Reading a nanobody interface through its mutants

The target is a GAK system XXXCH domain-containing protein from Desulfonatronovibrio, possibly one domain of it: MDFKTLKSELEKVYANISQQIDNNSMPEVQSLQEFTRLSRMMPMLAEDEWIGEAEDFAHLATQLLQAAKKNDFKTVVQLADSLDDAQRFCHKTFR

The starting binder is a nanobody: DVQLVESGGGLVQPGGSLRLSCAASESSIQYYAMAWYRQGPGEQRELVAVIYIRESTKYADSVKGRFTISRDNAKNMVYLLMSNLRPEDTAVYYCNRYDGDPWGQGTQVTVSS

Backbone model:
């Protein structure tokens, strides 16, 4: 999978997750599993200059899945807030 | 939202050292990459250092080898250790989430020749 395709798939899956959270609903575990799977591919495609951002993104996705499995909605909201910051970086850097 | 307060600035001679602190409240910093920025007189804000969630770091070329960013998630603190300070390091220093809006009060660092 190339980076353009990965970015597009991540945006689609995250949009659903983010909307669930904004509606005060716990995202479905299956959606979070797919988001985590895709996010862990980011470090594999990263250049040295942005590997830190890619590794953080993958780590946040993993933490989001784990918080949701524990029914910890407060942590889910905070992780989504951080992922929103990380998503803005992606848009600025990779158009 | 994470609330951040910078401290530890002051007047120092060239070649001196300072340690800046950033105290976070309201929310844990453990889920954010954190950064220090600075703005000198009549200058634009610039990124100084980043510490990622996984604790790797990135520095502006102008401060490499002289500045060290660190974090203590248990204390909800971010630090900037500044060594071998130069007059051009004079600025207001701000702590914030990486790629966030860093506009708190900041802490003034003045390196006087």
């Amino acid at each position: 999978m190339d980076f353009k395709t990965l970015k597009s798939e991540l945006e689609k899956v995250y949009a659903n997750i983010s909307q669930q959270i904004d509606n005060n609903s716990m995202p479905e575990v299956q959606s979070l599993q797919e988001f985590t799977r895709l996010s862990r591919m980011m470090p594999m495609l990263a250049e040295d200059e942005w590997i830190g951002e890619a590794e953080d993104f993958a780590h946040l996705a993993t933490q989001l899945l784990q918080a949701a499995k524990k029914n910890d909605f407060k942590t889910v909201v905070q992780l989504a807030d951080s992922l929103d910051d990380a998503q803005r970086f992606c848009h600025k850097t990779f158009r | 939202d994470v609330q951040l307060v910078e401290s530890g600035g002051g007047l120092v001679q060239p070649g001196g050292s300072l340690r800046l602190s950033c105290a976070a409240s309201e929310s844990s910093i453990q889920y954010y990459a954190m950064a220090w920025y600075r703005q000198g007189p009549g200058e634009q804000r610039e990124l100084v250092a980043v510490i990622y969630i996984r604790e790797s770091t990135k520095y502006a070329d102008s401060v490499k080898g002289r500045f060290t960013i660190s974090r203590d998630n248990a204390k909800n603190m971010v630090y900037l250790l500044m060594s071998n300070l130069r007059p051009e390091d004079t600025a207001v220093y701000y702590c914030n989430r990486y790629d966030g809006d860093p506009w708190g009060q900041g802490t003034q660092v003045t390196v006087s020749s």

The site is largely helical, spanning target residues D48 to L60 and T75 to K92, and the binder meets it with all three CDR loops. Numbering is sequential along each chain rather than by an antibody scheme. Every structure here is predicted, and every binding outcome is computed from those structures rather than measured. Each mutant is built on the running best and compared with it.

Problem. Binder S28 makes a backbone hydrogen bond to target Q78, and binder D99 forms a salt bridge with target K92. How is predicted binding affected by S28L and D99E?

Solution. It isn't, really, and the starting design remains the running best. L28 rests against Q78, while E99 keeps the bridge and adds a backbone bond to target R88. These look like even trades.

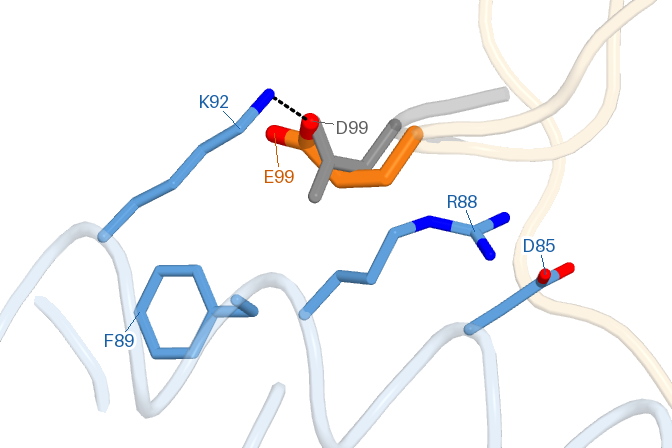
D99E near target R88 and K92, with the old side chain gray, the new one orange and target residues blue. Throughout, dashed lines are the polar contacts of just the one model drawn; the text goes by what most predictions agree on, which may be fewer bonds.

Problem. In CDR1, Y32 lies against target Q78 and S82 and hydrogen-bonds to D81, while A33 grazes target D56. How do Y32K and A33F change predicted affinity?

Solution. They probably lower it. K32 bridges to target D81 and D85, and F33 reaches D56 and A86, but binder Y52 and Y98 lose packing. The added bulk may unsettle its neighbours.

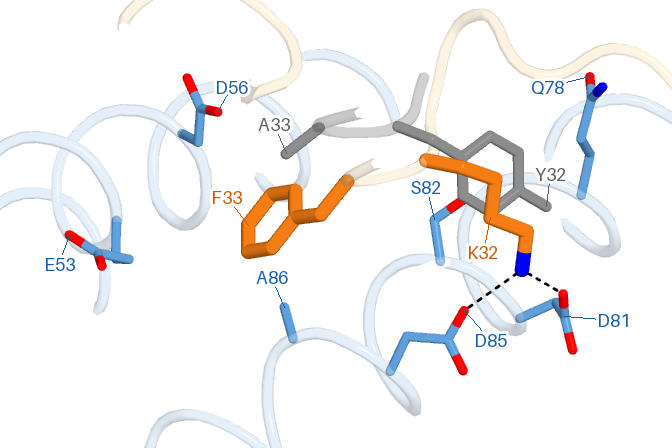
Y32K and A33F with target D56, D81, D85 and A86.

Problem. Binder Y52 covers target G52, E53 and D56, hydrogen-bonding to E53, while binder G100 has no lasting contact. What is the predicted consequence of Y52F and G100R?

Solution. Improvement, and both mutations enter the running best. F52 gives up the hydrogen bond but keeps the packing. R100 forms salt bridges with target D81 and D85, despite the like charge of target R88 nearby. Pairing with two carboxylates plausibly explains the gain, though neither mutation is tested alone.

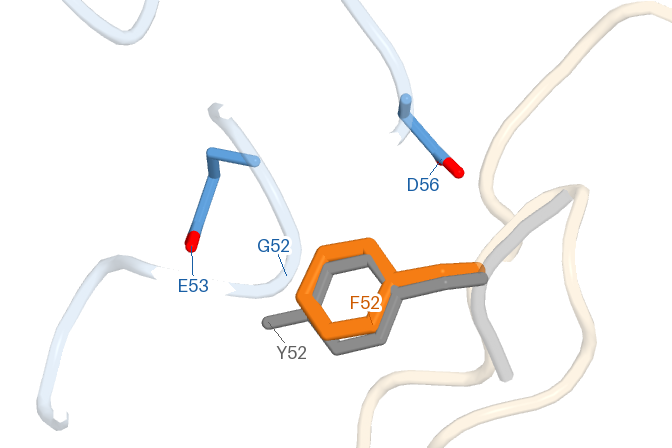
Y52F with target G52, E53 and D56.

Problem. Binder Q30 makes no stable contact, while binder R54 packs against and hydrogen-bonds to target H59 and bonds through its backbone to D56. Is the predicted effect of Q30E and R54T enhancing, neutral or detrimental?

Solution. Enhancing, so both are carried forward. E30 remains unengaged. T54 keeps the backbone bond and nestles against target E55 and H59. A compact side chain may fit this helix surface better than a long, flexible one.

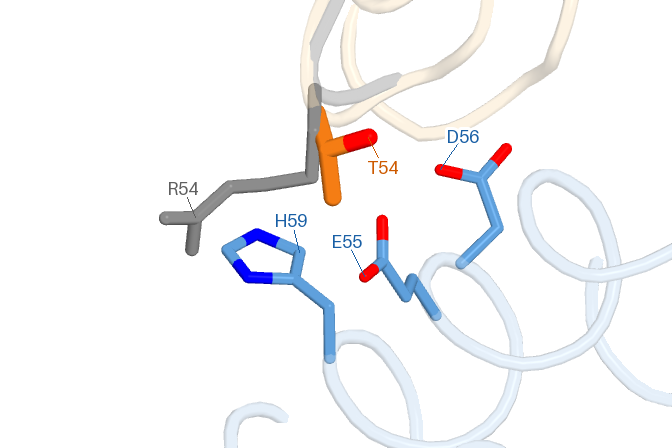
R54T with target E55, D56 and H59.

Problem. Binder Y31 lies across target T75, Q78 and L79, with a backbone bond to S82, and binder F52 covers target G52, E53 and D56. How is modelled binding affected by Y31L and F52H?

Solution. Negatively. L31 no longer reaches T75, and H52 keeps its packing and adds a hydrogen bond to D56. Less coverage at 31, or a more polar ring at 52, could outweigh that bond.

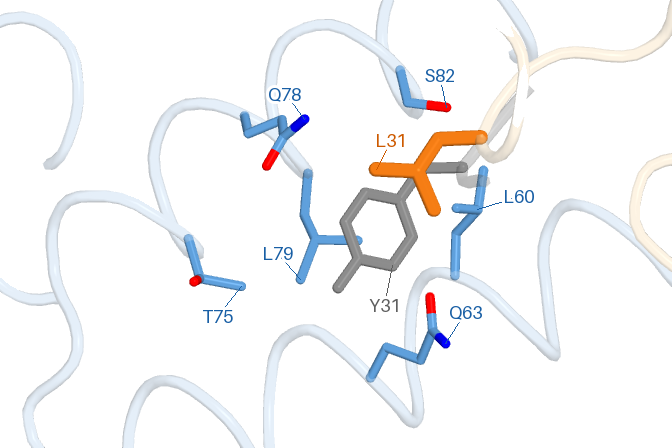
Y31L with target T75, Q78, L79 and S82.

Problem. Binder F52 rests on target G52, E53 and D56, and binder T54 sits against target E55 and H59. How do F52Y and T54D change expected affinity?

Solution. They probably lower it sharply. Y52 regains its hydrogen bond to E53, but binder Y98 loses hold of that glutamate. D54 loses the backbone bond to D56 and puts a negative charge beside both E55 and D56, making repulsion the likeliest cause.

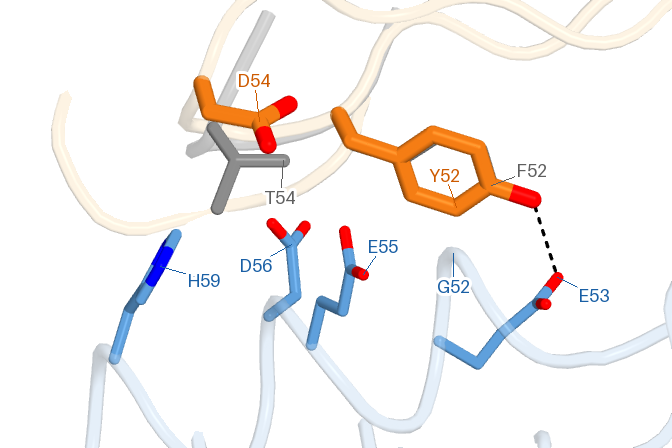
F52Y and T54D with target E53, E55, D56 and H59.

Problem. Binder T54 touches target E55, D56 and H59, and binder D99 pairs with target K92. What verdict describes the predicted consequence of T54Y and D99F?

Solution. Decline. Y54 retains only H59. F99 spreads over target E53, D85, A86 and F89, but the K92 bridge goes, as does the bridge from binder R100 to target D81. The new packing apparently fails to repay these losses.

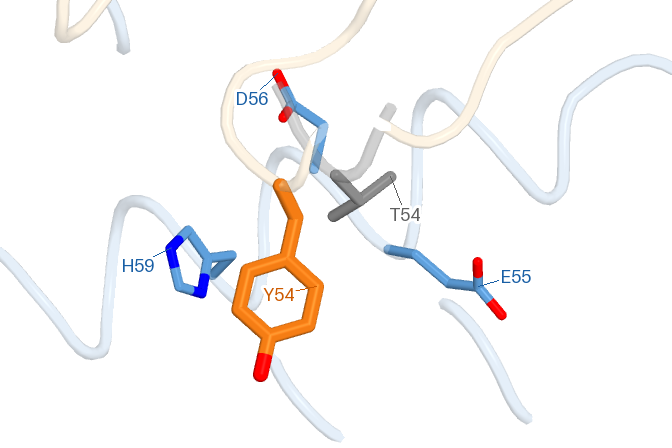
T54Y with target E55, D56 and H59.

Problem. Binder Y32 hydrogen-bonds to target D81 and touches S82, while binder Y98 hydrogen-bonds to target E53 and leans on E53 and F89. Are Y32H and Y98V predicted to be enhancing, neutral or detrimental?

Solution. Detrimental. H32 finds hydrogen bonds to target S82 and D85 instead, and V98 touches only F89. Valine is short and has no polar group for E53, which may be the main cost.

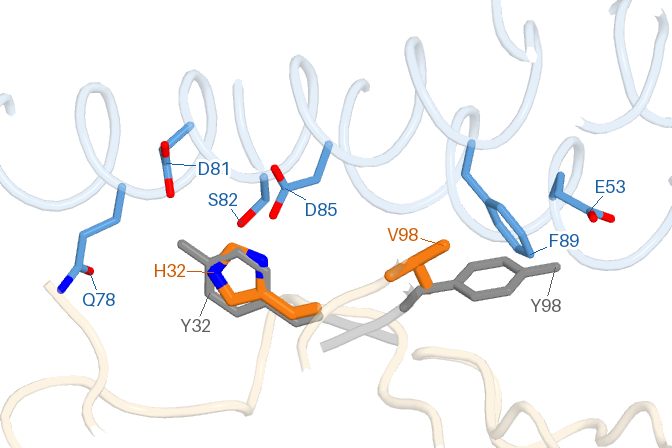
Y32H and Y98V with target E53, D81, S82, D85 and F89.

Problem. The same binder tyrosines hydrogen-bond to target D81 and E53, respectively. How is computed binding affected by Y32W and Y98F?

Solution. Negatively. W32 touches only target S82, and F98 leaves E53 for target F89 and K92, with a backbone bond to R88. Both positions stay aromatic but lose their hydrogen bonds, suggesting that rings alone are not enough here.

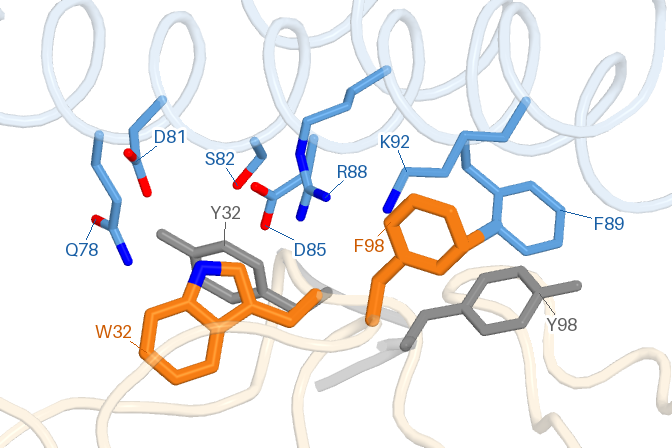
Y98F and Y32W with target D81, S82, R88, F89 and K92.

Problem. Binder T54 packs against target E55 and H59, while binder K58 bridges to target E53 and hydrogen-bonds to the backbone of E49. How do T54N and K58N change predicted affinity?

Solution. They probably lower it a great deal. N54 trades its packing for a hydrogen bond to E55, and N58 loses steady contact altogether. Asparagine seemingly lacks the reach and charge that this acidic edge calls for at 58.

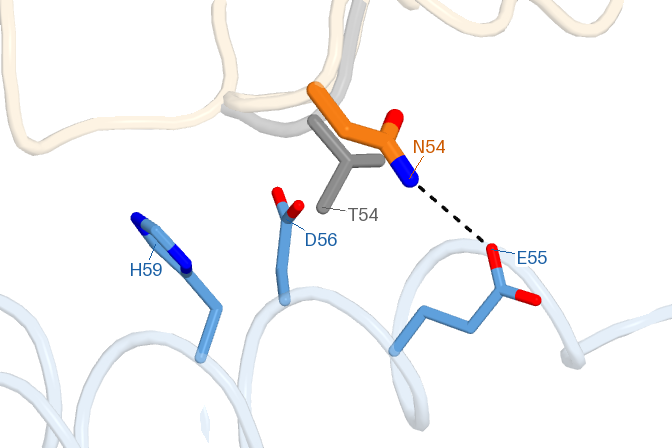
T54N with target E55, D56 and H59.

Problem. Binder I53 lies against target D56, H59 and L60, and both it and T54 make backbone bonds to D56. What is the modelled consequence of I53R and T54H?

Solution. Decline, and a steep one. The mutant has no reliably predicted binding position, so its contacts cannot be read. One guess is that arginine suits the nonpolar surface of L60 poorly.

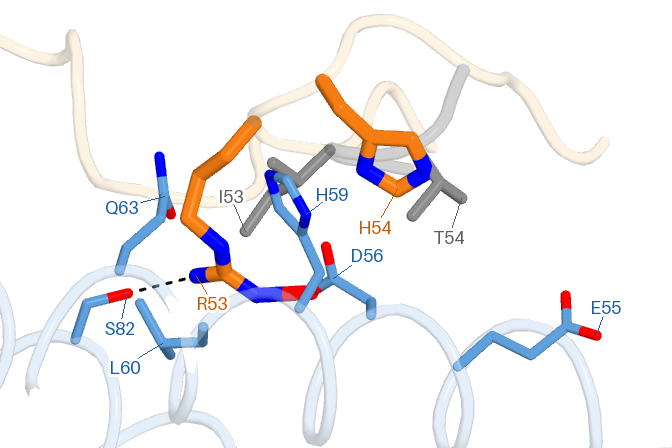
I53R and T54H with target D56, H59 and L60.

Problem. Binder A33 just brushes target D56, and binder Y98 engages target E53 and F89. Is the expected effect of A33I and Y98N enhancing, neutral or detrimental?

Solution. Strongly detrimental. I33 touches target A86, and N98 abandons E53 for target D85, R88 and F89. Binder Y32 loses its bond to target D81, and F52 and I53 shed some packing. As with A33F, a larger residue at 33 may disturb the surrounding fit.

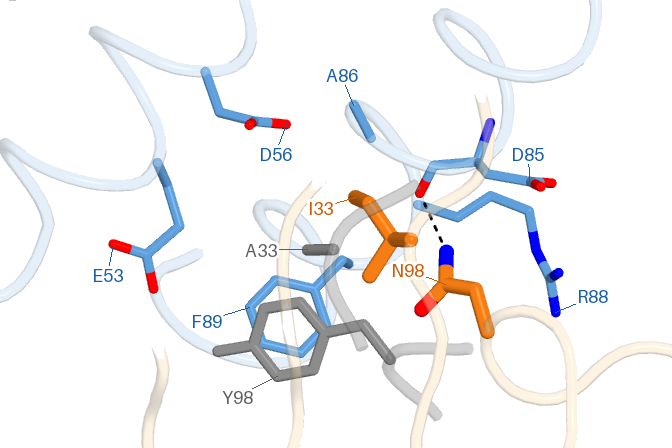
Y98N and A33I with target E53, D85, A86 and F89.

Problem. Binder Y31 spans target T75, Q78 and L79, and binder R100 bridges to target D81 and D85. How is predicted binding affected by Y31W and R100T?

Solution. Hardly at all, so the running best stands. W31 shifts onto target L60, Q63 and L79, keeping the backbone bond to S82. T100 disengages, but binder R97 picks up a bridge to D85. That substitute, or the larger ring, may offset the loss.

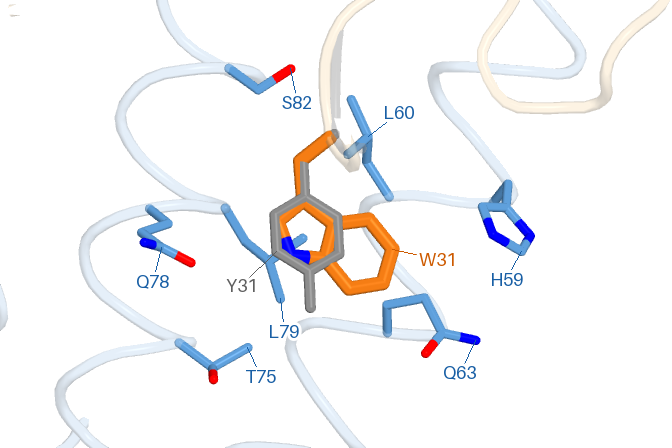
Y31W with target L60, Q63, L79 and S82.

Problem. Binder Y31 covers target T75, Q78 and L79, while binder S56 skims target G52. How do Y31E and S56T change modelled affinity?

Solution. They probably lower it. T56 packs against G52 and hydrogen-bonds to target E55. E31 bonds to target H59 and keeps L79, but loses T75 and Q78. A carboxylate is probably a poor replacement for a broad ring on this partly nonpolar patch.

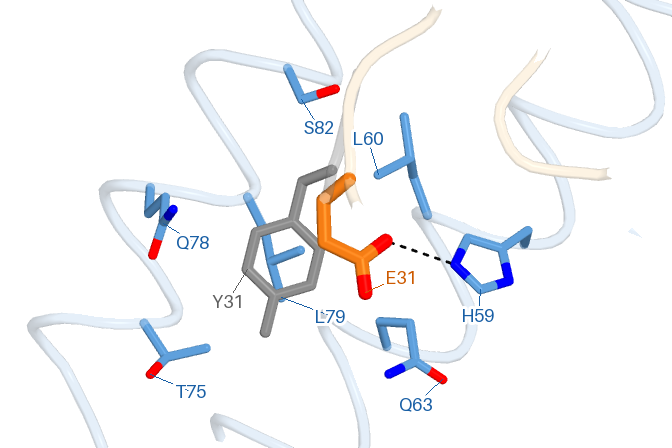
Y31E with target H59, T75, Q78 and L79.

Problem. Binder Y32 hydrogen-bonds to target D81, and binder I53 packs against target D56, H59 and L60. Which word sums up the predicted consequence of Y32W and I53K?

Solution. Decline, by a wide margin, and the docking is too uncertain to interpret. The earlier mutant with W32 still docked, so suspicion falls on K53, which again puts a long, charged chain in place of isoleucine.

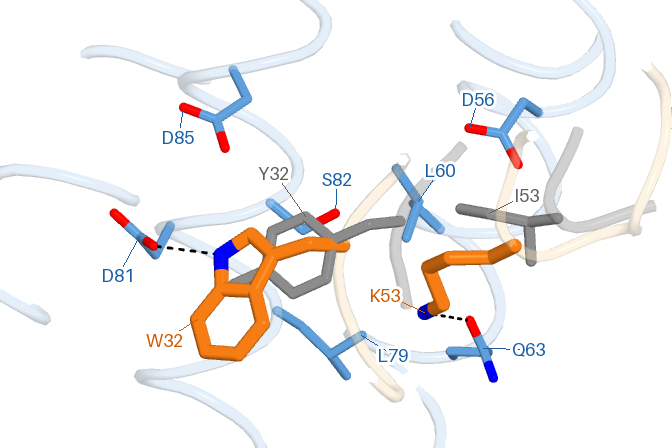
I53K and Y32W with target D56, L60, D81 and S82.

Problem. Binder F52 covers target G52, E53 and D56, and binder Y98 holds target E53 and F89. Is the computed effect of F52A and Y98T enhancing, neutral or detrimental?

Solution. Severely detrimental. A52 only grazes G52 and D56, and T98 keeps just F89. Neither now reaches E53, and the small side chains presumably leave this part of the interface poorly filled.

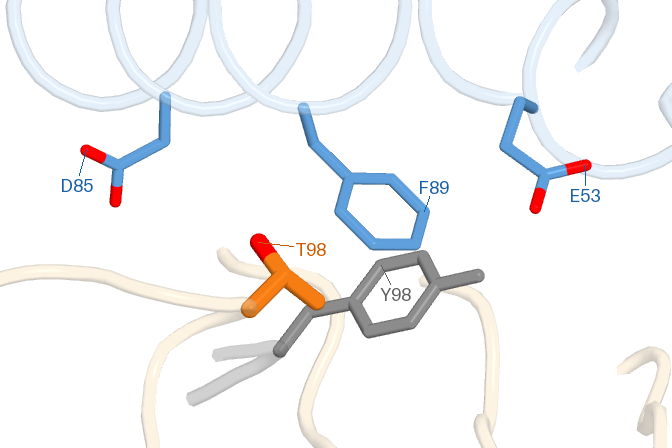
Y98T with target E53, D85 and F89.

Problem. Binder F52 lies over target G52, E53 and D56, and binder D99 bridges to target K92. How is expected binding affected by F52S and D99G?

Solution. Very negatively. S52 hydrogen-bonds to D56 but loses the packing, G99 makes no lasting contact, and binder Y98 lets go of E53. Target glycine leaves an open spot on the helix that a ring can probably cover and serine cannot.

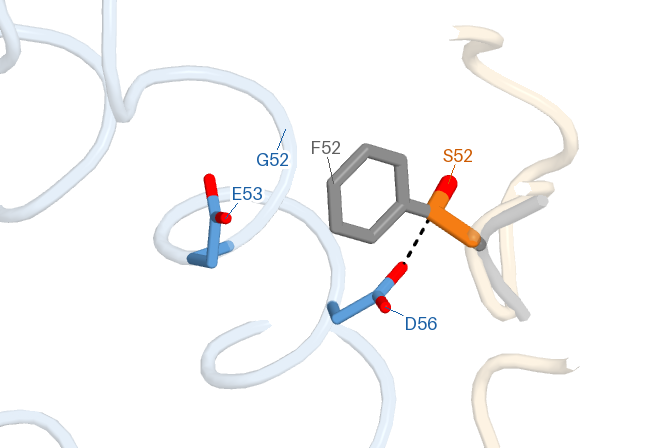
F52S with target G52, E53 and D56.

Problem. Binder K58 bonds to the backbone of target E49 and bridges to E53, while binder Y98 hydrogen-bonds to E53 and touches target F89. How do K58R and Y98R change predicted affinity?

Solution. They probably raise it, and both join the running best. R58 keeps the lysine's contacts. R98 forms a salt bridge with E53, still lies against F89 and adds a backbone bond to target R88. Unlike the other replacements at 98, arginine holds on to E53, which may explain the gain, though R58 could share the credit.

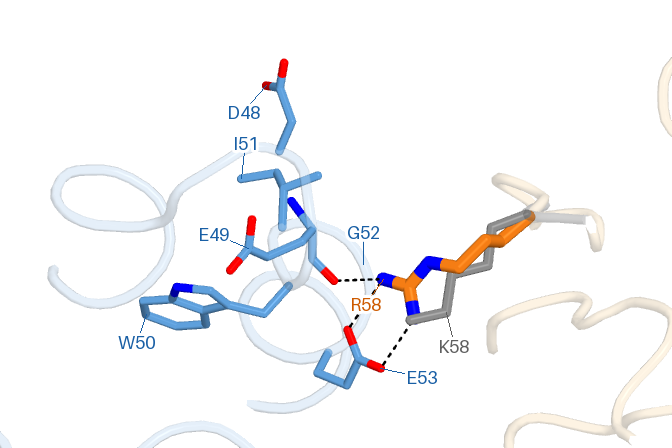
K58R with target E49 and E53.

Problem. Binder T54 rests against target E55 and H59, and binder R58 engages target E49 and E53. What is the predicted consequence of T54R and R58K?

Solution. Decline. R54 keeps H59 and the backbone bond to target D56, but loses E55. K58 makes the same contacts as arginine, so the contacts reveal no cost there. The result fits a preference for T54, R58 or both.

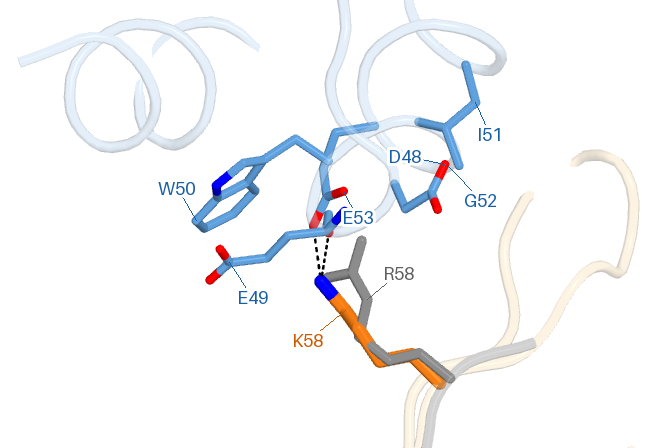
R58K with target E49 and E53.

The overall best carries Q30E, Y52F, R54T, K58R, Y98R and G100R. Its modelled interface is confident, and it is predicted to bind far better than the starting design.

Its sequence is: DVQLVESGGGLVQPGGSLRLSCAASESSIEYYAMAWYRQGPGEQRELVAVIFITESTRYADSVKGRFTISRDNAKNMVYLLMSNLRPEDTAVYYCNRRDRDPWGQGTQVTVSS

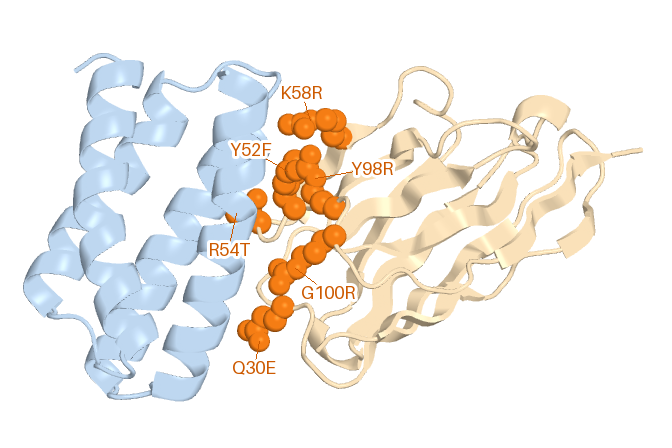
The final complex, with the target pale blue, the binder pale orange and side chains that differ from the start as orange spheres.

What does this target want? Since the mutations come in pairs, each preference is an inference. The predictions favor positive charge aimed at particular carboxylates: binder R58 and R98 at target E53, and R100 at target D81 and D85, although that last pairing appears replaceable. They favor a large aromatic at binder 31 near target L60 and L79, tyrosine at 32 to bond with target D81, and phenylalanine at 52 over target G52. Along target E55 to L60, they favor nonpolar I53 and compact T54, both with backbone bonds to target D56.

The predictions argue against bulk at binder 33, small residues at 52, long positive side chains at 53, negative charge at 54, and residues at 58 or 98 that let go of target E53. Even on this acidic surface, added positive charge seems useful only where it reaches a partner without disturbing the packing around it.